Substitutions in a nanobody against a bacterial response regulator receiver domain protein

Target, the receiver domain protein: MDMLQKPKILVVEDEIIVAVNLGQKLKKLGYELVGITSSGEEAIQKAEENHPDLVLMDINIEGNLDGIETAEVLRNRFHTPVIYLTAYADESTLDRARTFRVYRKTF

Starting nanobody, numbered sequentially along the chain: QVQLVESGGGSVQAGGSLRLSCAASGSTLSIDIMGWFRQAPGKEREGVAALNAAKGTIYYADSVKGRFTVSLDNAKNTVYLQMNSLKPEDTALYYCAAFIRDLDSPNPNIATLYWGQGTQVTVSA

Folding the sequences together gives this model.
Amino acid sequence: MDMLQKPKILVVEDEIIVAVNLGQKLKKLGYELVGITSSGEEAIQKAEENHPDLVLMDINIEGNLDGIETAEVLRNRFHTPVIYLTAYADESTLDRARTFRVYRKTF
Amino acid sequence: QVQLVESGGGSVQAGGSLRLSCAASGSTLSIDIMGWFRQAPGKEREGVAALNAAKGTIYYADSVKGRFTVSLDNAKNTVYLQMNSLKPEDTALYYCAAFIRDLDSPNPNIATLYWGQGTQVTVSA
């Protein structure tokens, strides 16, 4: 319920200190943190289980799926909005993740 | 059920050393990523040190660089924090956290975040 219910956020980030710090900031901003995951595979499972309203996704996660591939699955299968993050940015990665500037403004 | 249990906290004088341990148990486990965090009274919890075993990368907060060393013993499913040259400002409740794969679970390739209960470190002037 949008009027009284906190938006549910899933964080996908394999740098554990970054992930935990982000989770703390999200809770302070009034969001419900439904999970912190370190891989695209876990993110997809958590999205199916918890139905987050938004996923914050590190582009540069390890595993079978990278962050961009994972985000495409989340958008196509669950219609979940995704905002990208990166702890390391080159121009090529930032161009693929134009939403990074939106994340920095809201957090 | 997977558990993380910290030990090694205690009281020391400034300049002293402590070694914290965090043992993971309850299943056949693989620790992929681990971190140490601390929370002093009246302050927010902060990251202290982290190790990503898959990437081979290590992070330290500026306040502890050169004094603290993080390590992981996968054979024992135990993470360590060696704390040298301790200062009163290091007084805090110290927590370990780790992304752990439970190899006996239905989803053995999925790492889940676990937290320990914390261990107190007190450094007197």
């Amino acid at each position: 319920m949008d009027m009284l219910q906190k938006p549910k956020i899933l964080v996908v980030e394999d740098e554990i200190i970054v992930a935990v710090n982000l989770g703390q900031k999200l809770k302070k901003l009034g969001y419900e943190l439904v999970g912190i995951t370190s891989s695209g595979e876990e993110a997809i499972q958590k999205a199916e289980e918890n139905h987050p309203d938004l996923v914050l996704m590190d582009i540069n996660i390890e595993g079978n799926l990278d962050g961009i591939e994972t985000a495409e699955v989340l958008r196509n299968r669950f219609h979940t909005p995704v905002i990208y993050l990166t702890a390391y940015a080159d121009e090529s990665t930032l161009d693929r993740a134009r939403t990074f500037r939106v994340y920095r403004k809201t957090f | 059920q997977v558990q993380l249990v910290e030990s090694g906290g205690g009281s020391v004088q400034a300049g002293g050393s402590l070694r914290l341990s965090c043992a993971a148990s309850g299943s056949t486990l693989s620790i992929d990523i681990m971190g140490w965090f601390r929370q002093a009274p009246g302050k927010e919890r902060e990251g202290v040190a982290a190790l990503n075993a898959a990437k081979g990368t290590i992070y330290y907060a500026d306040s502890v660089k050169g004094r603290f060393t993080v390590s992981l013993d996968n054979a024992k499913n135990t993470v360590y924090l060696q704390m040298n040259s301790l200062k009163p400002e290091d007084t805090a409740l110290y927590y370990c956290a780790a992304f752990i794969r439970d190899l006996d679970s239905p989803n053995p390739n999925i790492a889940t975040l676990y937290w320990g209960q914390g261990t107190q470190v007190t450094v007197s002037a």

All structures here are computed models of target and binder, and the binding outcomes are predictions drawn from them, not measurements.

1. I110Y replaced a CDR3 isoleucine that rested against Glu42 and Gln45 on a target helix. The candidate was a poorer predicted binder, and the starting design remained the current lead. Tyr110 only grazed those residues and the pose shifted, costing binder Arg45 its backbone hydrogen bond to target Gln24 and binder Phe99 its contact with target Thr37. The larger ring apparently did not fit without moving the nanobody.

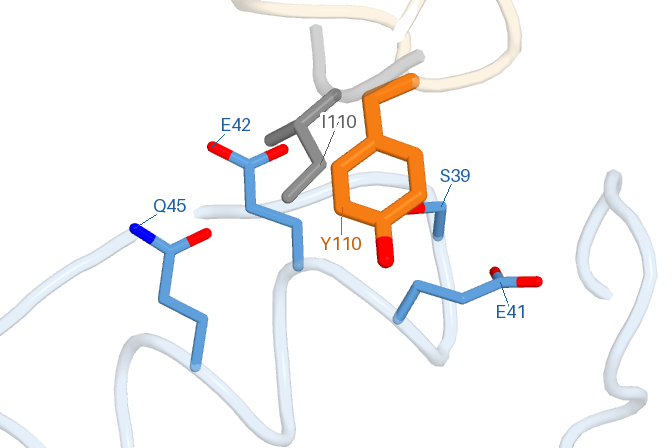
I110Y beside target Ser39, Glu41, Glu42 and Gln45, with the old side chain in gray, the new one in orange and target residues in blue. Each close-up shows one of several predicted models, with close polar atoms joined by dashes; the text counts only contacts that most of the models share.

2. D32N changed a CDR1 residue with no lasting hold on the target, and K55R a CDR2 lysine that formed a salt bridge with target Asp14 and lay against Glu62. The modelled interface improved, making this the current lead. Asn32 stayed unengaged, while Arg55 kept the salt bridge, met target Asn60 and hydrogen-bonded to its backbone. Binder Ile33 also reached target Glu62, and binder Arg101 formed a salt bridge with it. Arginine's wider hydrogen-bonding reach and the removal of a negative charge could both suit these acidic loops; their effects were not separated.

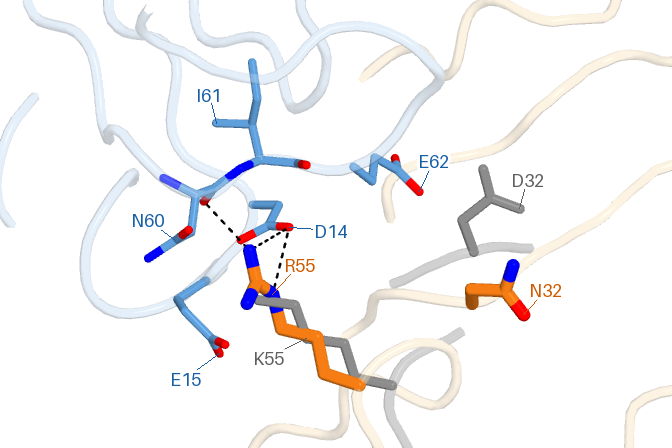
K55R and D32N with target Asp14, Glu15, Asn60, Ile61 and Glu62.

3. A54R lengthened a CDR2 alanine that made no consistent contact. This gave a better predicted binder and was carried forward. Arg54 formed a salt bridge with target Asp14, hydrogen-bonded to Asn60 and lay along Ile61 and Glu62. Binder Arg55 now touched target Glu15 and paired with Asp58, though it also approached the like-charged Lys105. A long, positive side chain seemed well matched to this cluster of carboxylates.

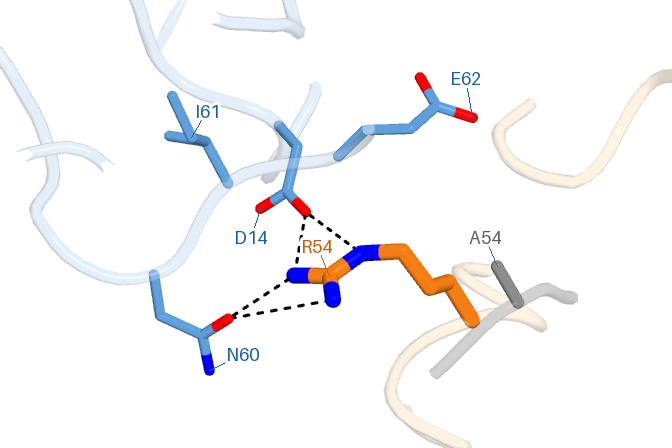
A54R with target Asp14, Asn60, Ile61 and Glu62.

4. R54Q exchanged that arginine, with its links to target Asp14, Asn60, Ile61 and Glu62, for a neutral amide. The modelled interface deteriorated, so Arg54 stayed. Gln54 touched only Glu62, binder Arg55 let go of target Glu15 and Asp58, and binder Arg45 lost its bond to target Gln24. Polarity alone was probably no replacement for arginine's charge and length.

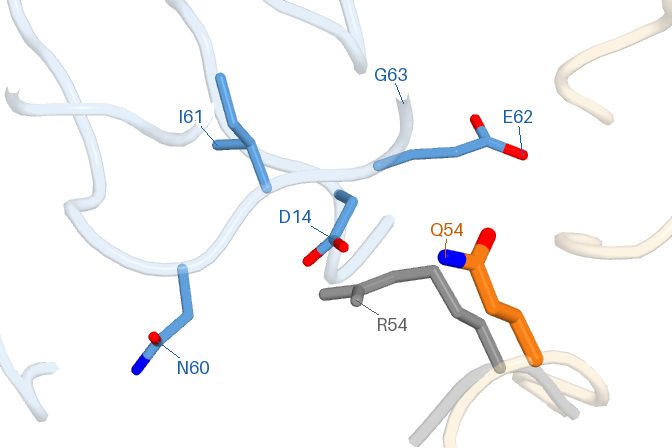
R54Q with target Asp14, Asn60, Ile61 and Glu62.

5. G35V added a side chain to a CDR1 glycine that brushed target Ile16, while Y59T shortened a CDR2 tyrosine lying against target Ile17. The result was a much poorer predicted binder, and both were dropped. No reliable docking arrangement emerged. Valine may have crowded Ile16, or threonine uncovered Ile17, but the pair could not be disentangled.

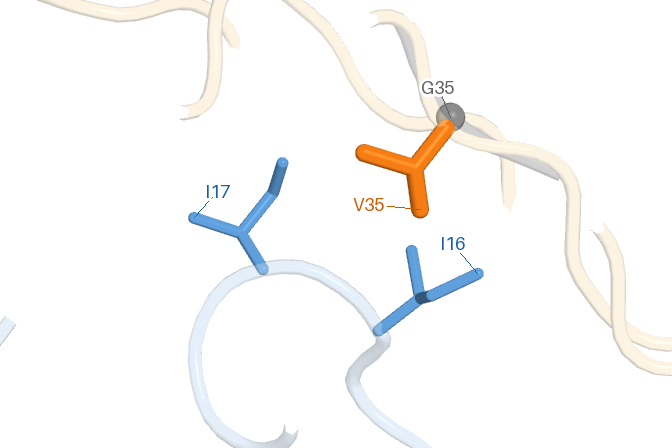
G35V laid onto the earlier design's pose, with target Ile16 and Ile17.

6. F99N replaced the CDR3 phenylalanine that nestled against target Ile16, Ile36, Thr37 and Ser38. The modelled interface deteriorated sharply, and Phe99 was retained. Asn99 offered just a hydrogen bond to target Ser38, and the backbone of binder Ala111 gained one to target Glu42. These polar contacts were presumably poor compensation for a ring covering hydrophobic surface.

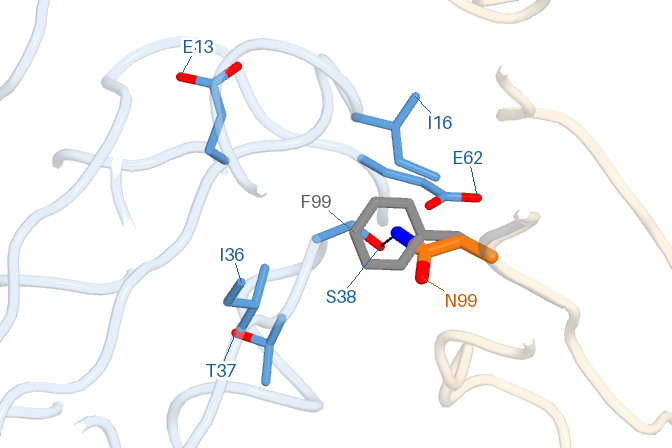
F99N with target Ile16, Ile36, Thr37 and Ser38.

7. A97W put tryptophan at the base of CDR3, where alanine lightly touched target Ile16. This candidate was a far poorer predicted binder and was set aside. The complex could not be modelled with confidence, so there were no new contacts to read. Most likely the indole took space needed by Ile16 or by the nanobody's own neighboring side chains.

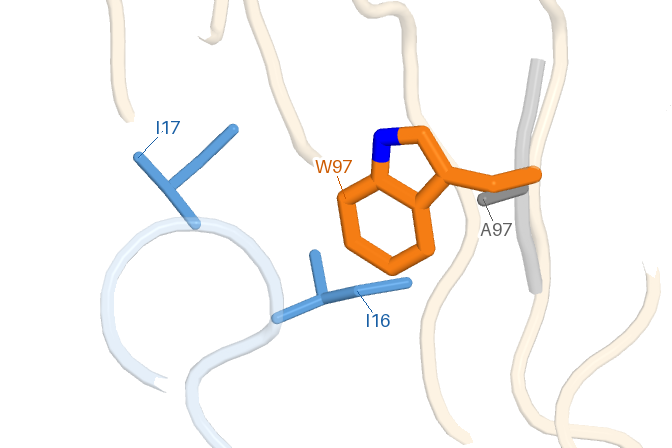
A97W laid onto the earlier design's pose, with target Ile16 and Ile17.

8. G35F enlarged the binder glycine at the edge of target Ile16, and R54G removed the side chain engaging target Asp14, Asn60, Ile61 and Glu62. Together they made the modelled interface deteriorate severely, leaving the current lead unchanged. The prediction gave no trustworthy placement. Losing Arg54 had already been costly in candidate 4, and a ring at position 35 may have added crowding.

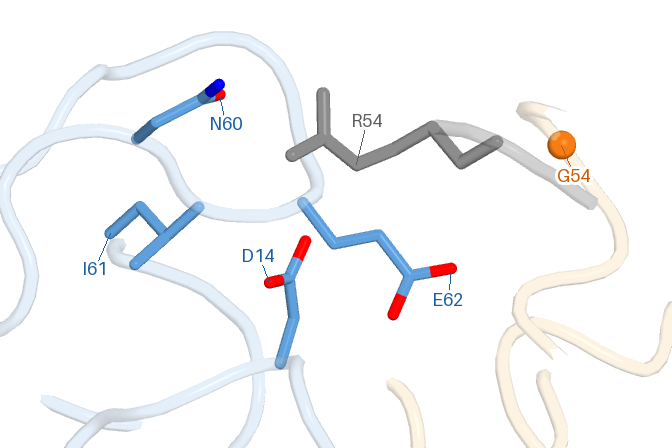
R54G laid onto the earlier design's pose, with target Asp14, Asn60, Ile61 and Glu62.

9. A50D altered a CDR2 alanine seated against target Ile17, and A111Y a CDR3 alanine that skimmed target Ser38, Glu42 and Glu62. A poorer predicted binder resulted, and neither was kept. Asp50 touched target Ile16 and Ile17 and hydrogen-bonded to the Ile17 backbone, while Tyr111 only grazed Glu42. Binder Arg45, Arg54 and Arg55 lost contacts with target Gln24, Ile61 and Glu15, respectively. Burying a carboxylate beside isoleucines could have been the cost, as could the tyrosine's bulk.

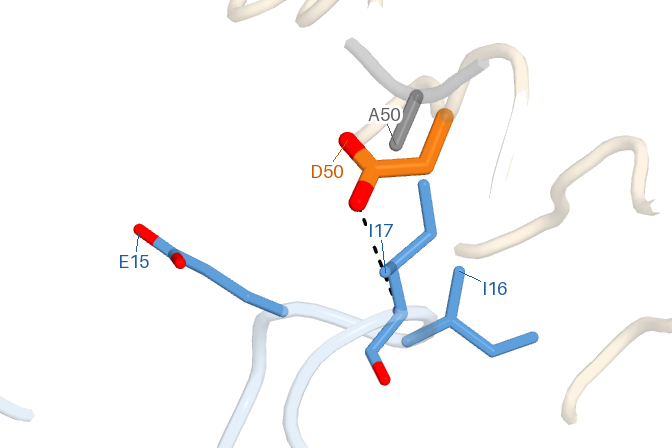
A50D with target Glu15, Ile16 and Ile17.

10. I110L swapped the CDR3 isoleucine, now resting on target Glu42, for its isomer. The modelled interface was essentially unchanged, and the current lead kept Ile110. Leu110 reached target Glu41 as well as Glu42; binder Asn109 also met Glu41, and binder Arg55 settled against target Asp14. Rearranging the same aliphatic bulk seemed to matter little.

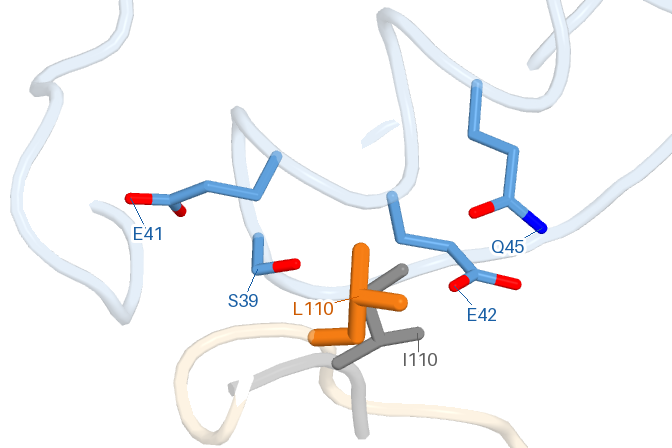
I110L with target Ser39, Glu41, Glu42 and Gln45.

11. F99M traded the binder ring contacting target Ile16, Ile36, Thr37 and Ser38 for a flexible hydrophobic chain. The candidate was a poorer predicted binder, so phenylalanine stayed. Met99 held only Ile36 and Thr37. Despite added contacts from binder Arg55 and Ala111, binder Arg54 lost target Asp14 and Ile61, and binder Arg45 lost target Gln24. The penalty was milder than with asparagine, suggesting that both hydrophobicity and the ring's breadth mattered.

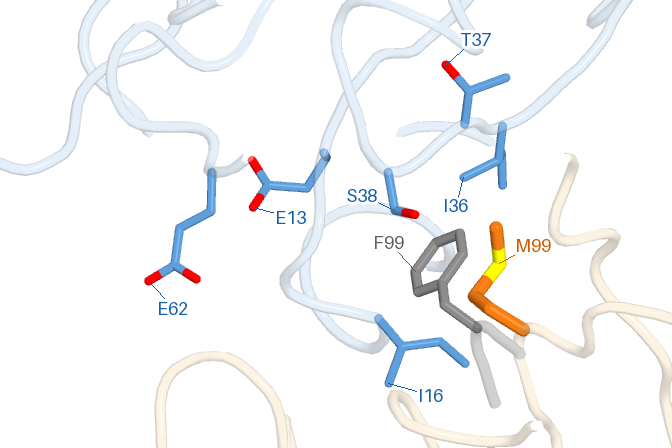
F99M with target Ile16, Ile36, Thr37 and Ser38.

12. I110Y was tried again, now in a binder carrying Asn32, Arg54 and Arg55, where Ile110 contacted target Glu42. The modelled interface improved, and this became the current lead. Tyr110 spread across target Glu41, Glu42 and Gln45. Binder Arg54 gained a hydrogen bond to the target Ile61 backbone, and binder Arg55 and Phe99 closed against target Asp14. Perhaps the firmer CDR2 anchorage, absent in candidate 1, held the pose while the ring settled onto the helix.

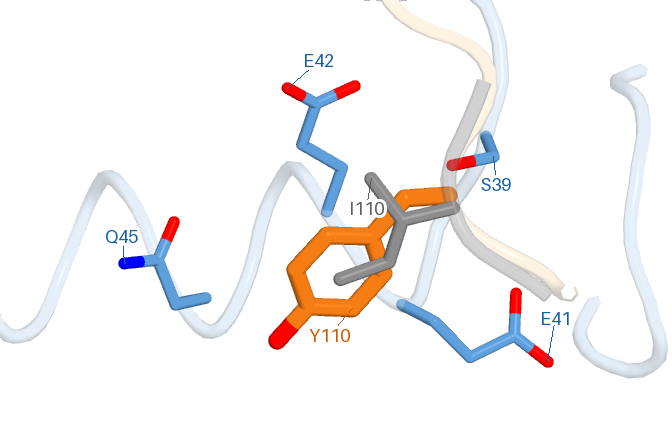
I110Y with target Ser39, Glu41, Glu42 and Gln45.

13. A111S added a hydroxyl to a CDR3 alanine that now touched target Ser38 and made backbone hydrogen bonds to Thr37 and Ser39. It was neither a better nor a poorer predicted binder, and the current lead stood. Ser111 kept the Thr37 bond and hydrogen-bonded to target Ser38 and Glu62, but the Ser39 bond disappeared, as did binder Arg54's bond to target Ile61. Gains and losses apparently cancelled.

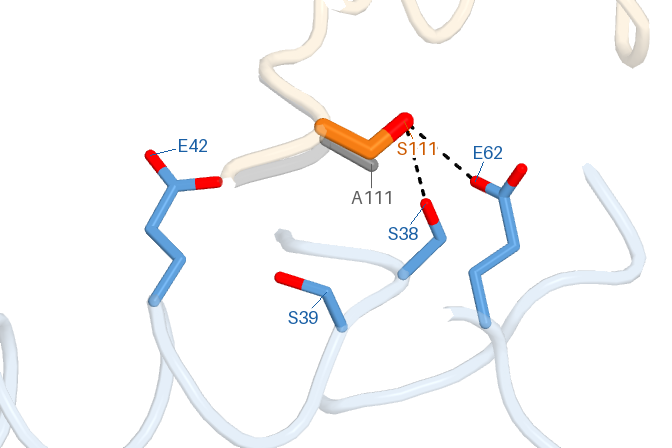
A111S with target Ser38, Ser39, Glu42 and Glu62.

14. N109D and L113H both fell in CDR3, where Asn109 touched target Glu41 and made a backbone hydrogen bond to Ser39, and Leu113 covered target Ile16 and Ile36. The modelled interface deteriorated greatly, and both were discarded. Asp109 kept its contacts and added a hydrogen bond to target Asn64, but placed a negative charge beside Glu41. His113 merely brushed target Ile16, Val20 and Ile36, and binder Arg54, Arg55 and Ala111 also shed contacts. Repulsion, lost hydrophobic cover or both could account for the result.

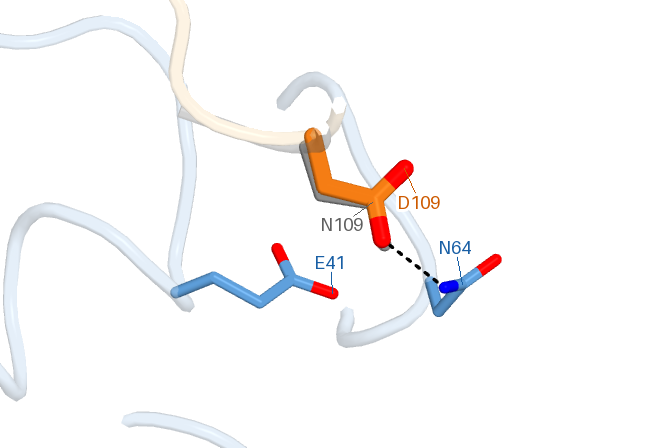
N109D with target Glu41 and Asn64.

15. P108S changed a CDR3 proline with no persistent target contact, alongside A111S at the alanine bound to target Thr37, Ser38 and Ser39. The pair made a better predicted binder and became the current lead. Ser108 remained clear of the target, Ser111 only skimmed target Ser38, Glu42 and Glu62, and the contacts that binder Arg54, Arg55 and Phe99 had gained in candidate 12 lapsed. The contacts therefore did not explain the gain. Since A111S alone had been neutral, P108S was implicated, by itself or with Ser111, possibly through loosening the loop.

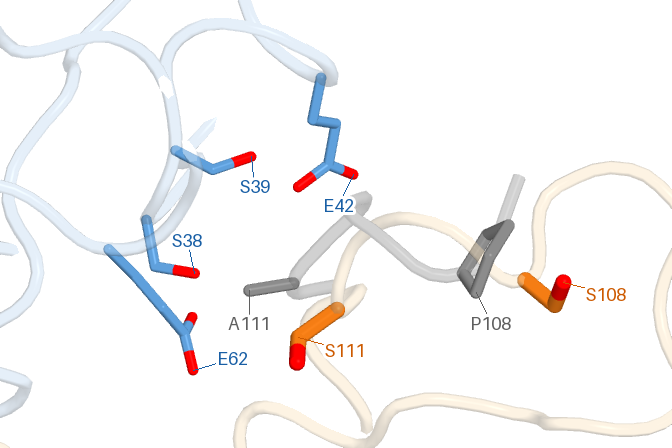
A111S and P108S with target Ser38, Ser39, Glu42 and Glu62.

16. T112E replaced a CDR3 threonine that hydrogen-bonded to target Glu42. The modelled interface deteriorated, and Thr112 was kept. Glu112 lost the bond and brought its carboxylate close to that of Glu42, probably turning an attraction into a repulsion.

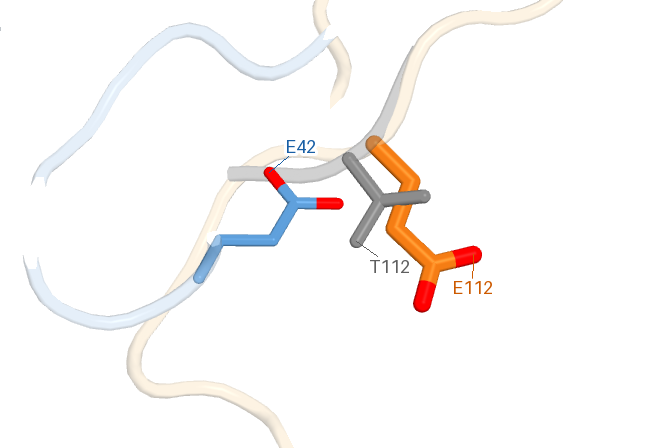
T112E with target Glu42.

17. I33N changed a CDR1 isoleucine lying against target Asp14, Ile16 and Glu62. It came with R55K, at the arginine that formed salt bridges with target Asp14, Glu15 and Asp58 and bonded to the Asn60 backbone. This was a poorer predicted binder and was not pursued. Lys55 preserved those interactions and avoided target Lys105, and binder Ser111 gained a hydrogen bond to target Glu62. Asn33, however, made only a hydrogen bond to the Asp14 backbone. Lost packing at position 33 seemed the likelier cause, though it was not tested alone.

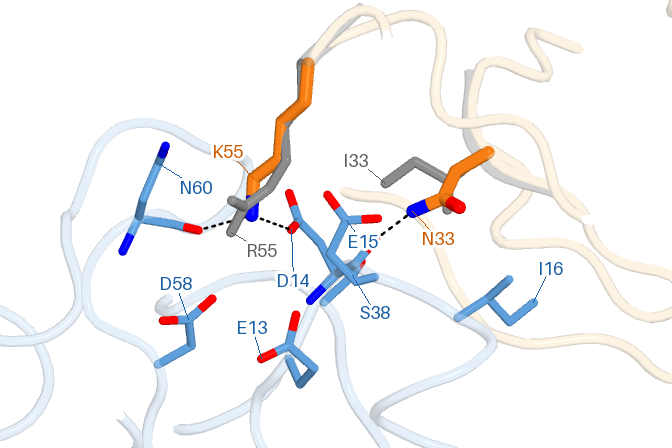
R55K and I33N with target Asp14, Glu15, Ile16, Asp58 and Asn60.

18. I33H replaced the same binder isoleucine against target Asp14, Ile16 and Glu62, while G35L enlarged the glycine bordering Ile16. The candidate was a much poorer predicted binder, and the current lead held. No dependable complex was obtained. Every candidate that enlarged Gly35 had ended this way, which suggested crowding, although each carried a second substitution.

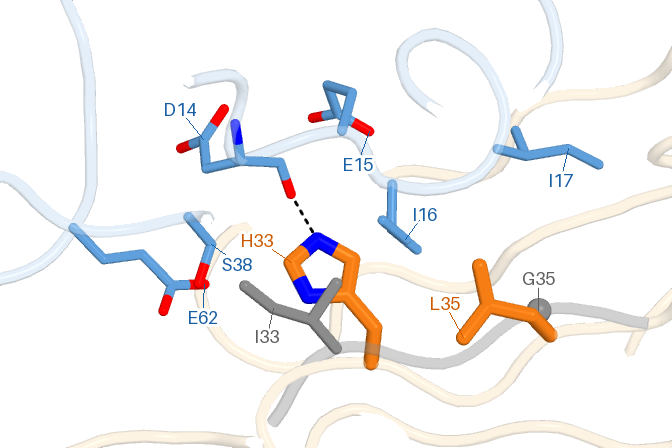
I33H and G35L laid onto the earlier design's pose, with target Asp14, Ile16, Ile17 and Glu62.

Candidate 15 was the best overall, carrying D32N, A54R, K55R, P108S, I110Y and A111S. It was a far better predicted binder than the starting nanobody, with a confidently modelled interface.

Its sequence: QVQLVESGGGSVQAGGSLRLSCAASGSTLSINIMGWFRQAPGKEREGVAALNARRGTIYYADSVKGRFTVSLDNAKNTVYLQMNSLKPEDTALYYCAAFIRDLDSPNSNYSTLYWGQGTQVTVSA

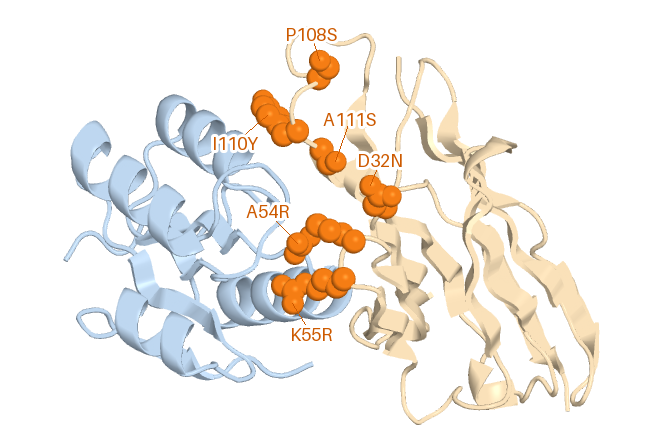
The whole final complex, with the target in pale blue, the binder in pale orange and side chains that differ from the start as orange spheres.

The predictions favored a close hydrophobic fit around target Ile16, Ile17, Val20 and Ile36. Binder Phe99 was the clearest requirement, with its ring preferred over methionine and strongly over asparagine. Ile33, Ala50, Tyr59 and Leu113 shared this surface, though they were changed only in pairs of substitutions. The framework, never varied, contributed Phe37 and Trp115, along with Glu44's salt bridge to target Lys28 and Arg45's backbone bond to target Gln24.

For the acidic loops bearing target Asp14, Glu15, Asp58 and Glu62, the predictions favored long, positive CDR2 side chains, most clearly Arg54, with Arg55 beside it. Along the target's Glu41–Glu42 helix they favored neutral residues: a hydrogen-bonding Thr112, and Tyr110 once the CDR2 arginines were present. Serine at binder positions 108 and 111 helped as a pair. They disfavored bulk at binder Ala97 and probably Gly35, polar replacements on the hydrophobic surface, and negative charge facing target Glu42 and probably Glu41.